Minibinder variants against formylmethanofuran dehydrogenase subunit E

The target was formylmethanofuran dehydrogenase subunit E from Methanomicrobiales.

Target sequence: MQPGHTRHSTGGLDARMEAADLEERMKNYIRQCVAFHTSPAPGILIGAFMVDYALELLGVSPYEKLYGVCETPKCAPDALQVIAHCTTGNNRLRVIPIGKFAITINAATKEATAEAVRVFVDLKKLKNYPFIDIWYANSPEYVKATMDEMLQQEIFRAGRGILTSERVRVTVSGKRKWKPVTCPCCGDSIPDYLFGDGKCGGCGPMGYYEKISGKQ

Starting binder sequence: SLLEEYRAAKTNEEKASLILFIMAEVPEQGGDSERLYEEMVYQRNALLDGEAVSGEEIQRALADQ

Every structure and outcome here reflects how a predictive model saw the interface, and none was measured in a lab.

1. With p.Tyr42Lys, in helix 3, the binder was predicted to bind more tightly than the start, and this became the working design. Neither side chain had a stable contact with the target, so the benefit was probably indirect. Elsewhere, binder Ser17 gained a hydrogen bond to target Glu141 and binder Glu34 packed against target Arg157, while binder Leu20 and Ala24 lost contact with target Glu141 and Phe131, respectively.

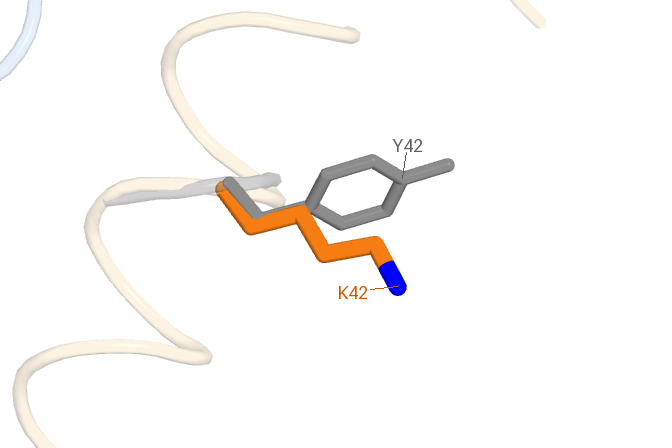
The p.Tyr42Lys edit, with the old side chain gray and the new one orange; target residues, blue in close-ups, are too distant to appear here. These views use one predicted model apiece and draw its polar contacts as dashes; the discussion ignores those that don't recur across predictions.

2. The edit p.Glu34Asp, in helix 3, left the ranking essentially unchanged and was not kept. Glutamate had both packed against target Arg157 and formed a salt bridge with it. The shorter aspartate retained only the bridge, suggesting that the extra packing mattered little.

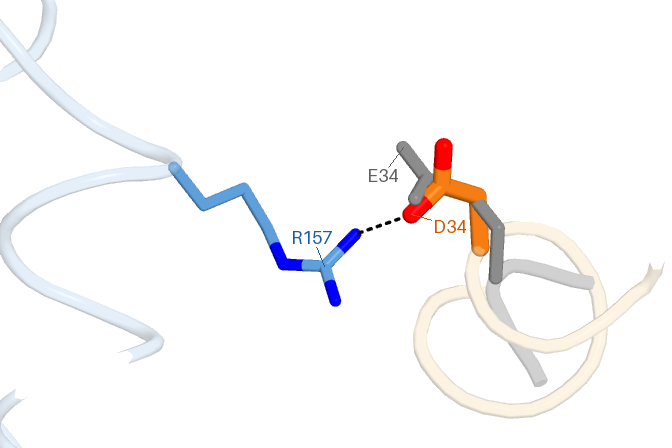
The p.Glu34Asp edit beside target Arg157.

3. A design carrying p.Tyr37Glu, also in helix 3, ranked far lower than the working design. Tyrosine had hydrogen-bonded to target Glu154 and rested against both that residue and Arg157. The variant could not be placed reliably, but removing the ring and putting a negative charge near Glu154 could each have hurt.

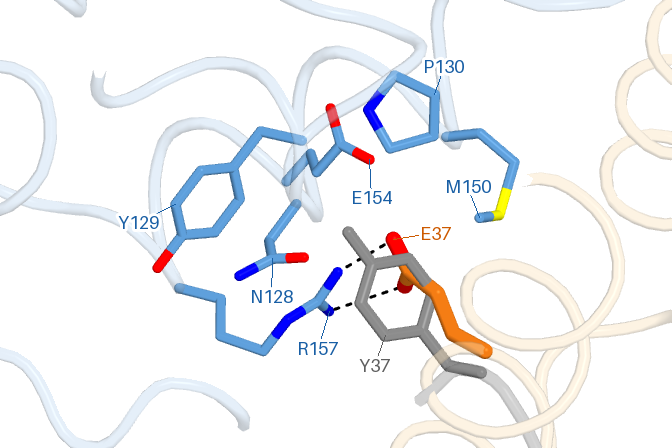
The p.Tyr37Glu edit among target residues including Met150, Glu154 and Arg157.

4. In helix 2, p.Met23Ala gave a design predicted to bind much more weakly. Alanine still touched target Phe131, as methionine had, but a methyl group probably covered much less of the ring than the long, flexible side chain. Binder Ala24 also reached Phe131, and binder Glu28 gained a salt bridge to target Arg16 while approaching the like-charged target Glu149.

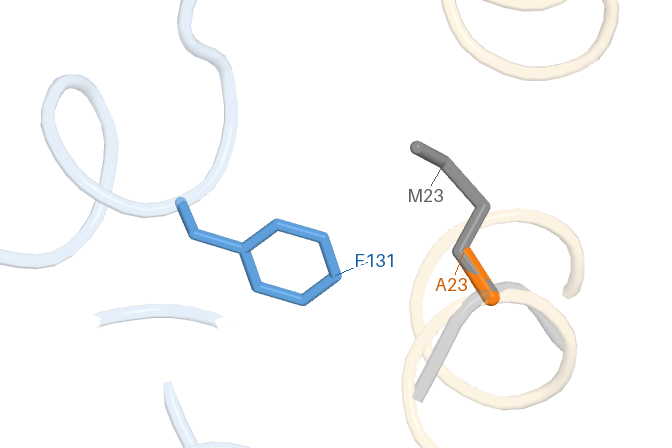
The p.Met23Ala edit next to target Phe131.

5. The p.Tyr37Trp design ranked lower. Tryptophan preserved the hydrogen bond to target Glu154 and the packing against Glu154 and Arg157, and even added target Tyr129. The contacts therefore did not explain the drop, though the larger ring may have fitted less comfortably.

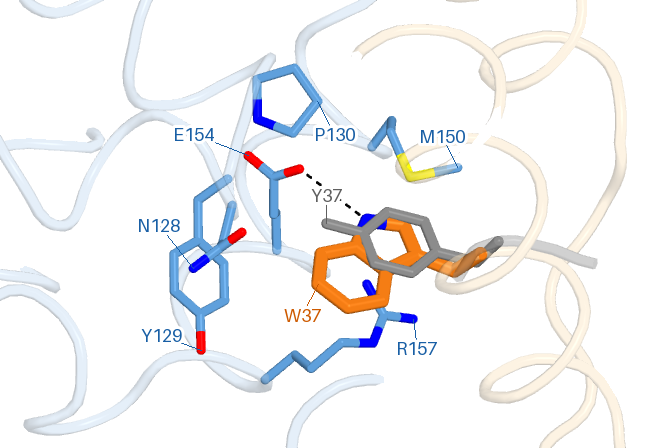
The p.Tyr37Trp edit with target neighbors including Tyr129, Glu154 and Arg157.

6. Reversing a helix 3 charge with p.Arg44Glu sent the design far down the ranking. Arginine had lain against target Pro130, whereas the variant yielded no trustworthy arrangement of the complex. Plausibly, glutamate offered less packing surface and was repelled by nearby target Glu141.

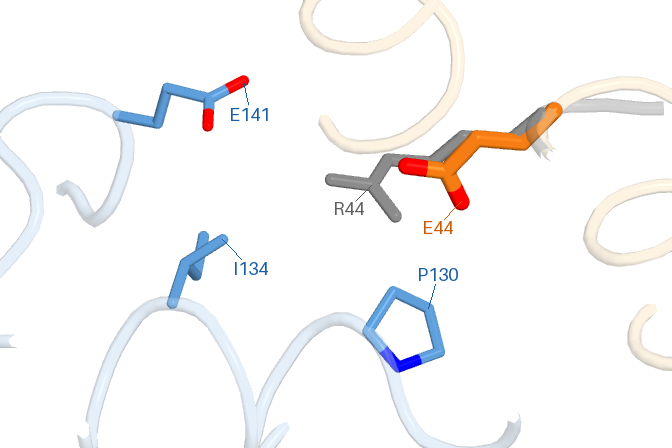
The p.Arg44Glu variant laid onto the earlier design's pose, with target Pro130, Ile134 and Glu141.

7. The loop edit p.Asp32Ile ranked higher and joined Lys42 in the working design. Aspartate had made no lasting contact, but isoleucine packed against target Met150, and its backbone hydrogen-bonded to target Gln153. Giving the methionine a nonpolar partner likely outweighed the packing lost between binder Glu34 and target Arg157.

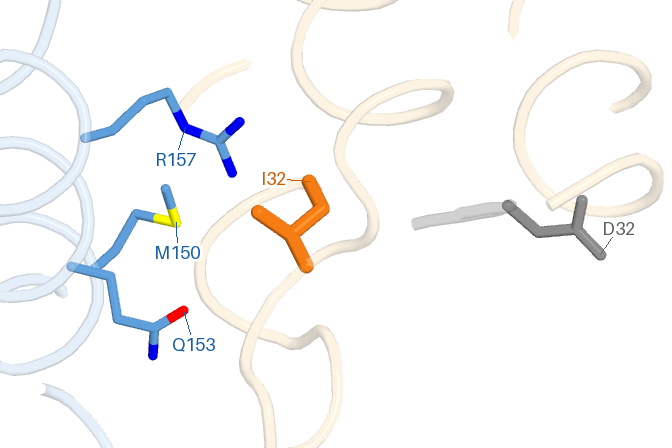
The p.Asp32Ile edit, with the old binder laid onto the new pose, near target Met150, Gln153 and Arg157.

8. With p.Ala24Val, in helix 2, the design ranked about level, so alanine stayed. Alanine had touched target Thr146 and Met147, while valine met Phe131 and Met147 in a shifted pose. Binder Phe21 lost target Thr146 and binder Tyr37 lost target Met150, but binder Asn45 gained a hydrogen bond to the backbone of target Lys127. These changes apparently balanced out.

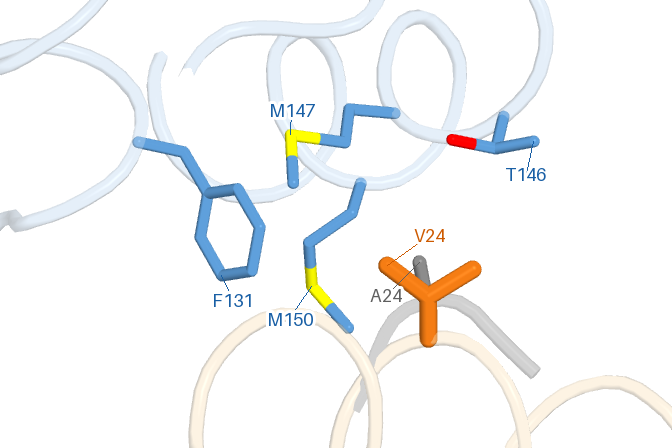
The p.Ala24Val edit amid target Phe131, Thr146, Met147 and Met150.

9. At the same position, p.Ala24Trp was predicted to bind far more weakly. Tryptophan packed against target Thr146 and Met150 and hydrogen-bonded to the Thr146 backbone. However, binder Phe21 came away from target Val143 and Thr146, and binder Ile32 from target Met150. The bulky ring seemed to make its own contacts at its neighbors' expense.

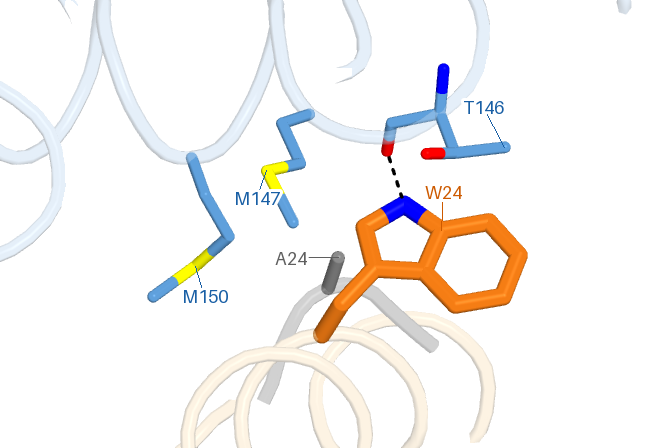
The p.Ala24Trp edit facing target Thr146, Met147 and Met150.

10. The helix 3 edit p.Asn45Met made no appreciable difference to the ranking and was left behind. Asparagine had only grazed target Lys127 and Asn128, and methionine merely brushed Lys127. At this apparent edge of the interface, a hydrophobic side chain probably had little to bury against.

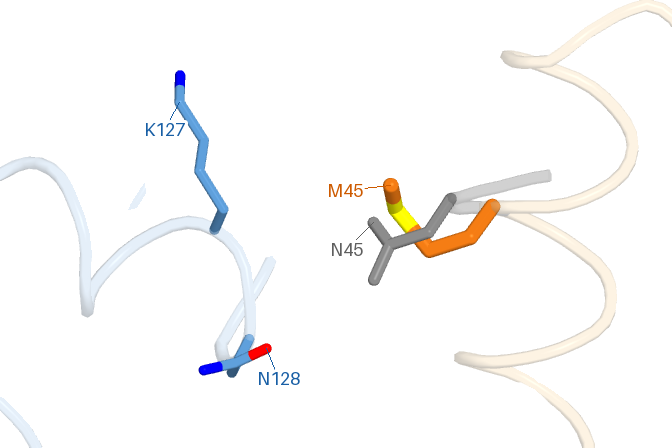
The p.Asn45Met edit near target Lys127 and Asn128.

11. A much lower ranking followed p.Leu20Phe in helix 2. Leucine had nestled against target Pro130 and Phe131, and with phenylalanine the binder's placement became uncertain. Both residues are hydrophobic, so the size and flat shape of the ring were the likelier problem.

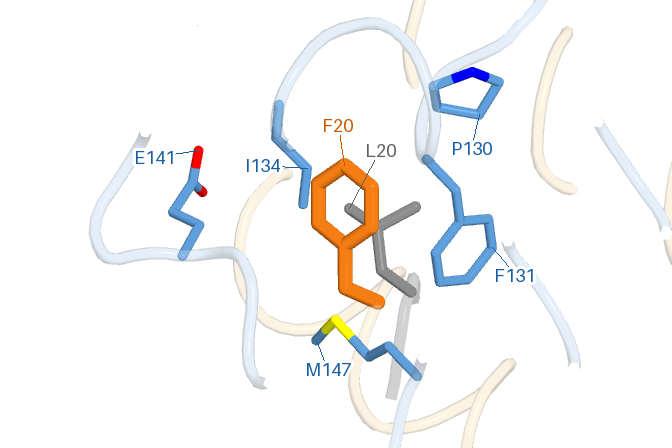
The p.Leu20Phe edit with target Pro130, Phe131, Ile134, Glu141 and Met147.

12. The p.Ala24Ile design ranked far below the working design. Like valine, isoleucine contacted target Phe131 and Met147, with the same gains and losses elsewhere, except that binder Phe21 also lost target Val143. Tryptophan had broken that contact too, suggesting that side chains larger than valine here pried Phe21 from its seat.

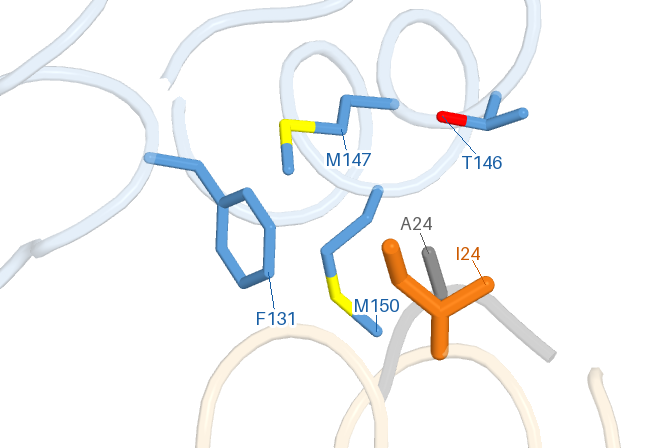
The p.Ala24Ile edit beside target Phe131, Thr146, Met147 and Met150.

13. Adding a hydroxyl in helix 2 through p.Phe21Tyr gave a design predicted to bind more weakly. The ring kept target Val143 and Met147, but both it and binder Ala24 lost target Thr146. Because the Val24 design had tolerated similar losses, the cost may have come from placing a polar group on a largely nonpolar patch.

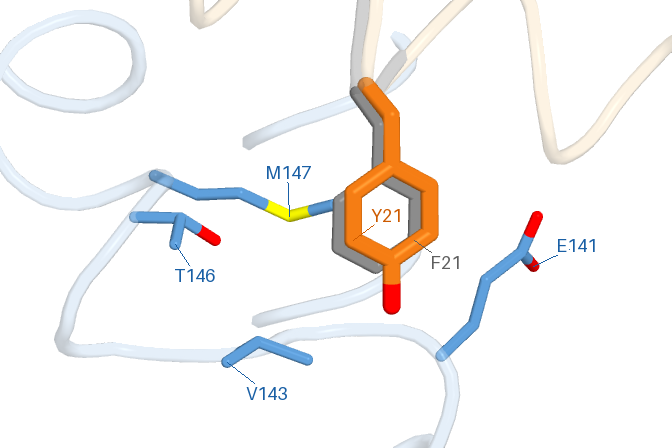
The p.Phe21Tyr edit with target Glu141, Val143, Thr146 and Met147.

14. With p.Pro27Asn, in helix 2, the binder was predicted to bind more tightly, and the edit was carried forward alongside Ile32 and Lys42. Proline had not engaged the target consistently, whereas asparagine packed against target Met150 and hydrogen-bonded to Gln153. Binder Asn45 also bonded to the backbone of target Lys127. The new contacts probably helped, as might relief from proline's backbone constraints.

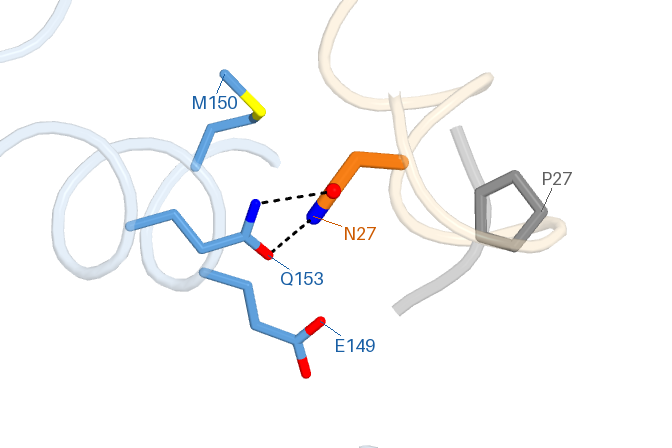
The p.Pro27Asn edit near target Glu149, Met150 and Gln153.

15. Lengthening that side chain with p.Asn27Gln produced a near tie, and asparagine remained. Glutamine gave up the hydrogen bond to target Gln153 but lay along Glu149, Met150 and Gln153, so packing may have compensated. Binder Ala24 gained target Met147, while binder Leu20 lost target Ile134 and binder Asn45 lost its bond to target Lys127.

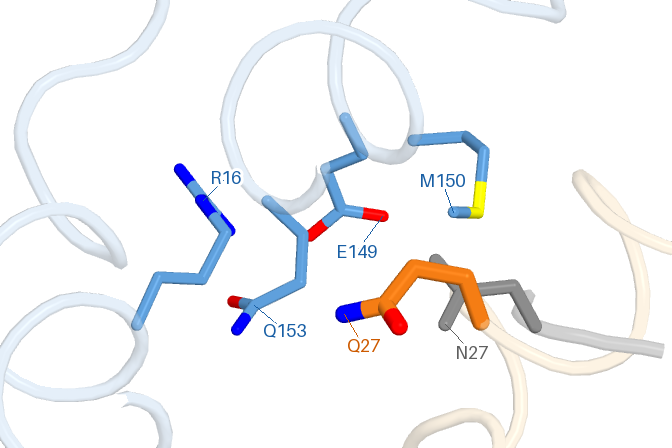
The p.Asn27Gln edit with target Arg16, Glu149, Met150 and Gln153.

16. The p.Glu34Gln design ranked on a par with the working design and did not replace it. A hydrogen bond to target Arg157 took the place of glutamate's salt bridge and packing. Together with the aspartate result, this suggested that a polar partner for the arginine sufficed, charged or not.

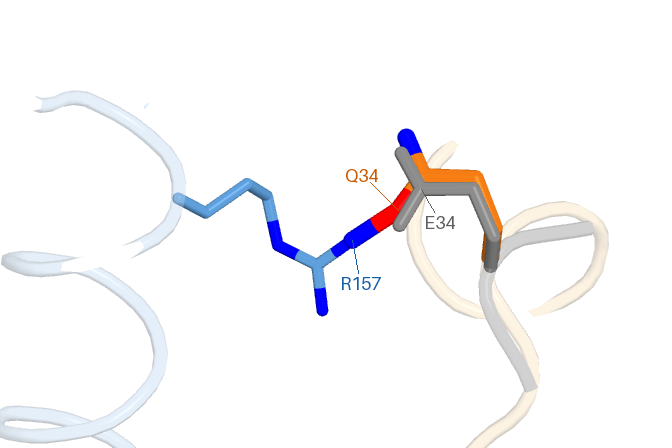
The p.Glu34Gln edit opposite target Arg157.

The best design overall was design 14, carrying p.Pro27Asn/p.Asp32Ile/p.Tyr42Lys. It ranked far higher than the start, and its interface was predicted with confidence.

Final binder sequence: SLLEEYRAAKTNEEKASLILFIMAEVNEQGGISERLYEEMVKQRNALLDGEAVSGEEIQRALADQ

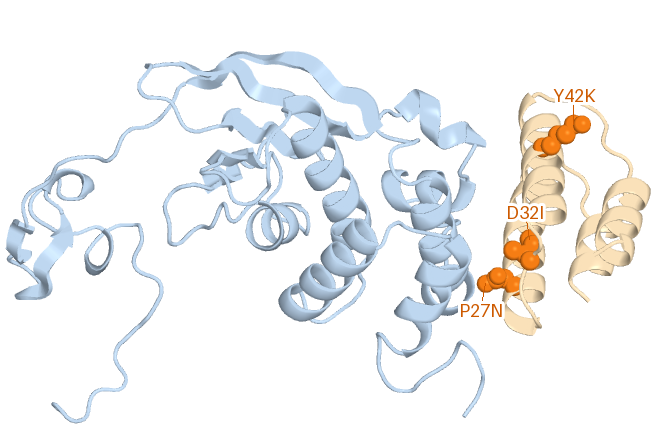
The whole final complex, with the target pale blue, the binder pale orange and side chains that differ from the start as orange spheres.

Against this target, the predictions favored a closely fitted nonpolar face on binder helix 2: Leu20 against target Pro130, Phe131 and Ile134, Phe21 against target Val143, Thr146 and Met147, the long Met23 against target Phe131, and nothing larger than valine at position 24. On helix 3, they favored Tyr37, against target Met150, Glu154 and Arg157, and Arg44, which lay on target Pro130 and formed a salt bridge with target Glu141 in the final complex.

They also rewarded engaging target Met150 and Gln153 through a hydrophobic residue at binder position 32 and an amide at 27, and preferred lysine to tyrosine at 42 without a clear structural reason. Binder position 34 accepted each polar partner tried for target Arg157, and 45 tolerated methionine. The binder edits to avoid, by these predictions, were glutamate at 37 or 44, trimming Met23 to alanine, a hydroxyl on Phe21, and oversized side chains at 20, 24 or 37, even when they added contacts.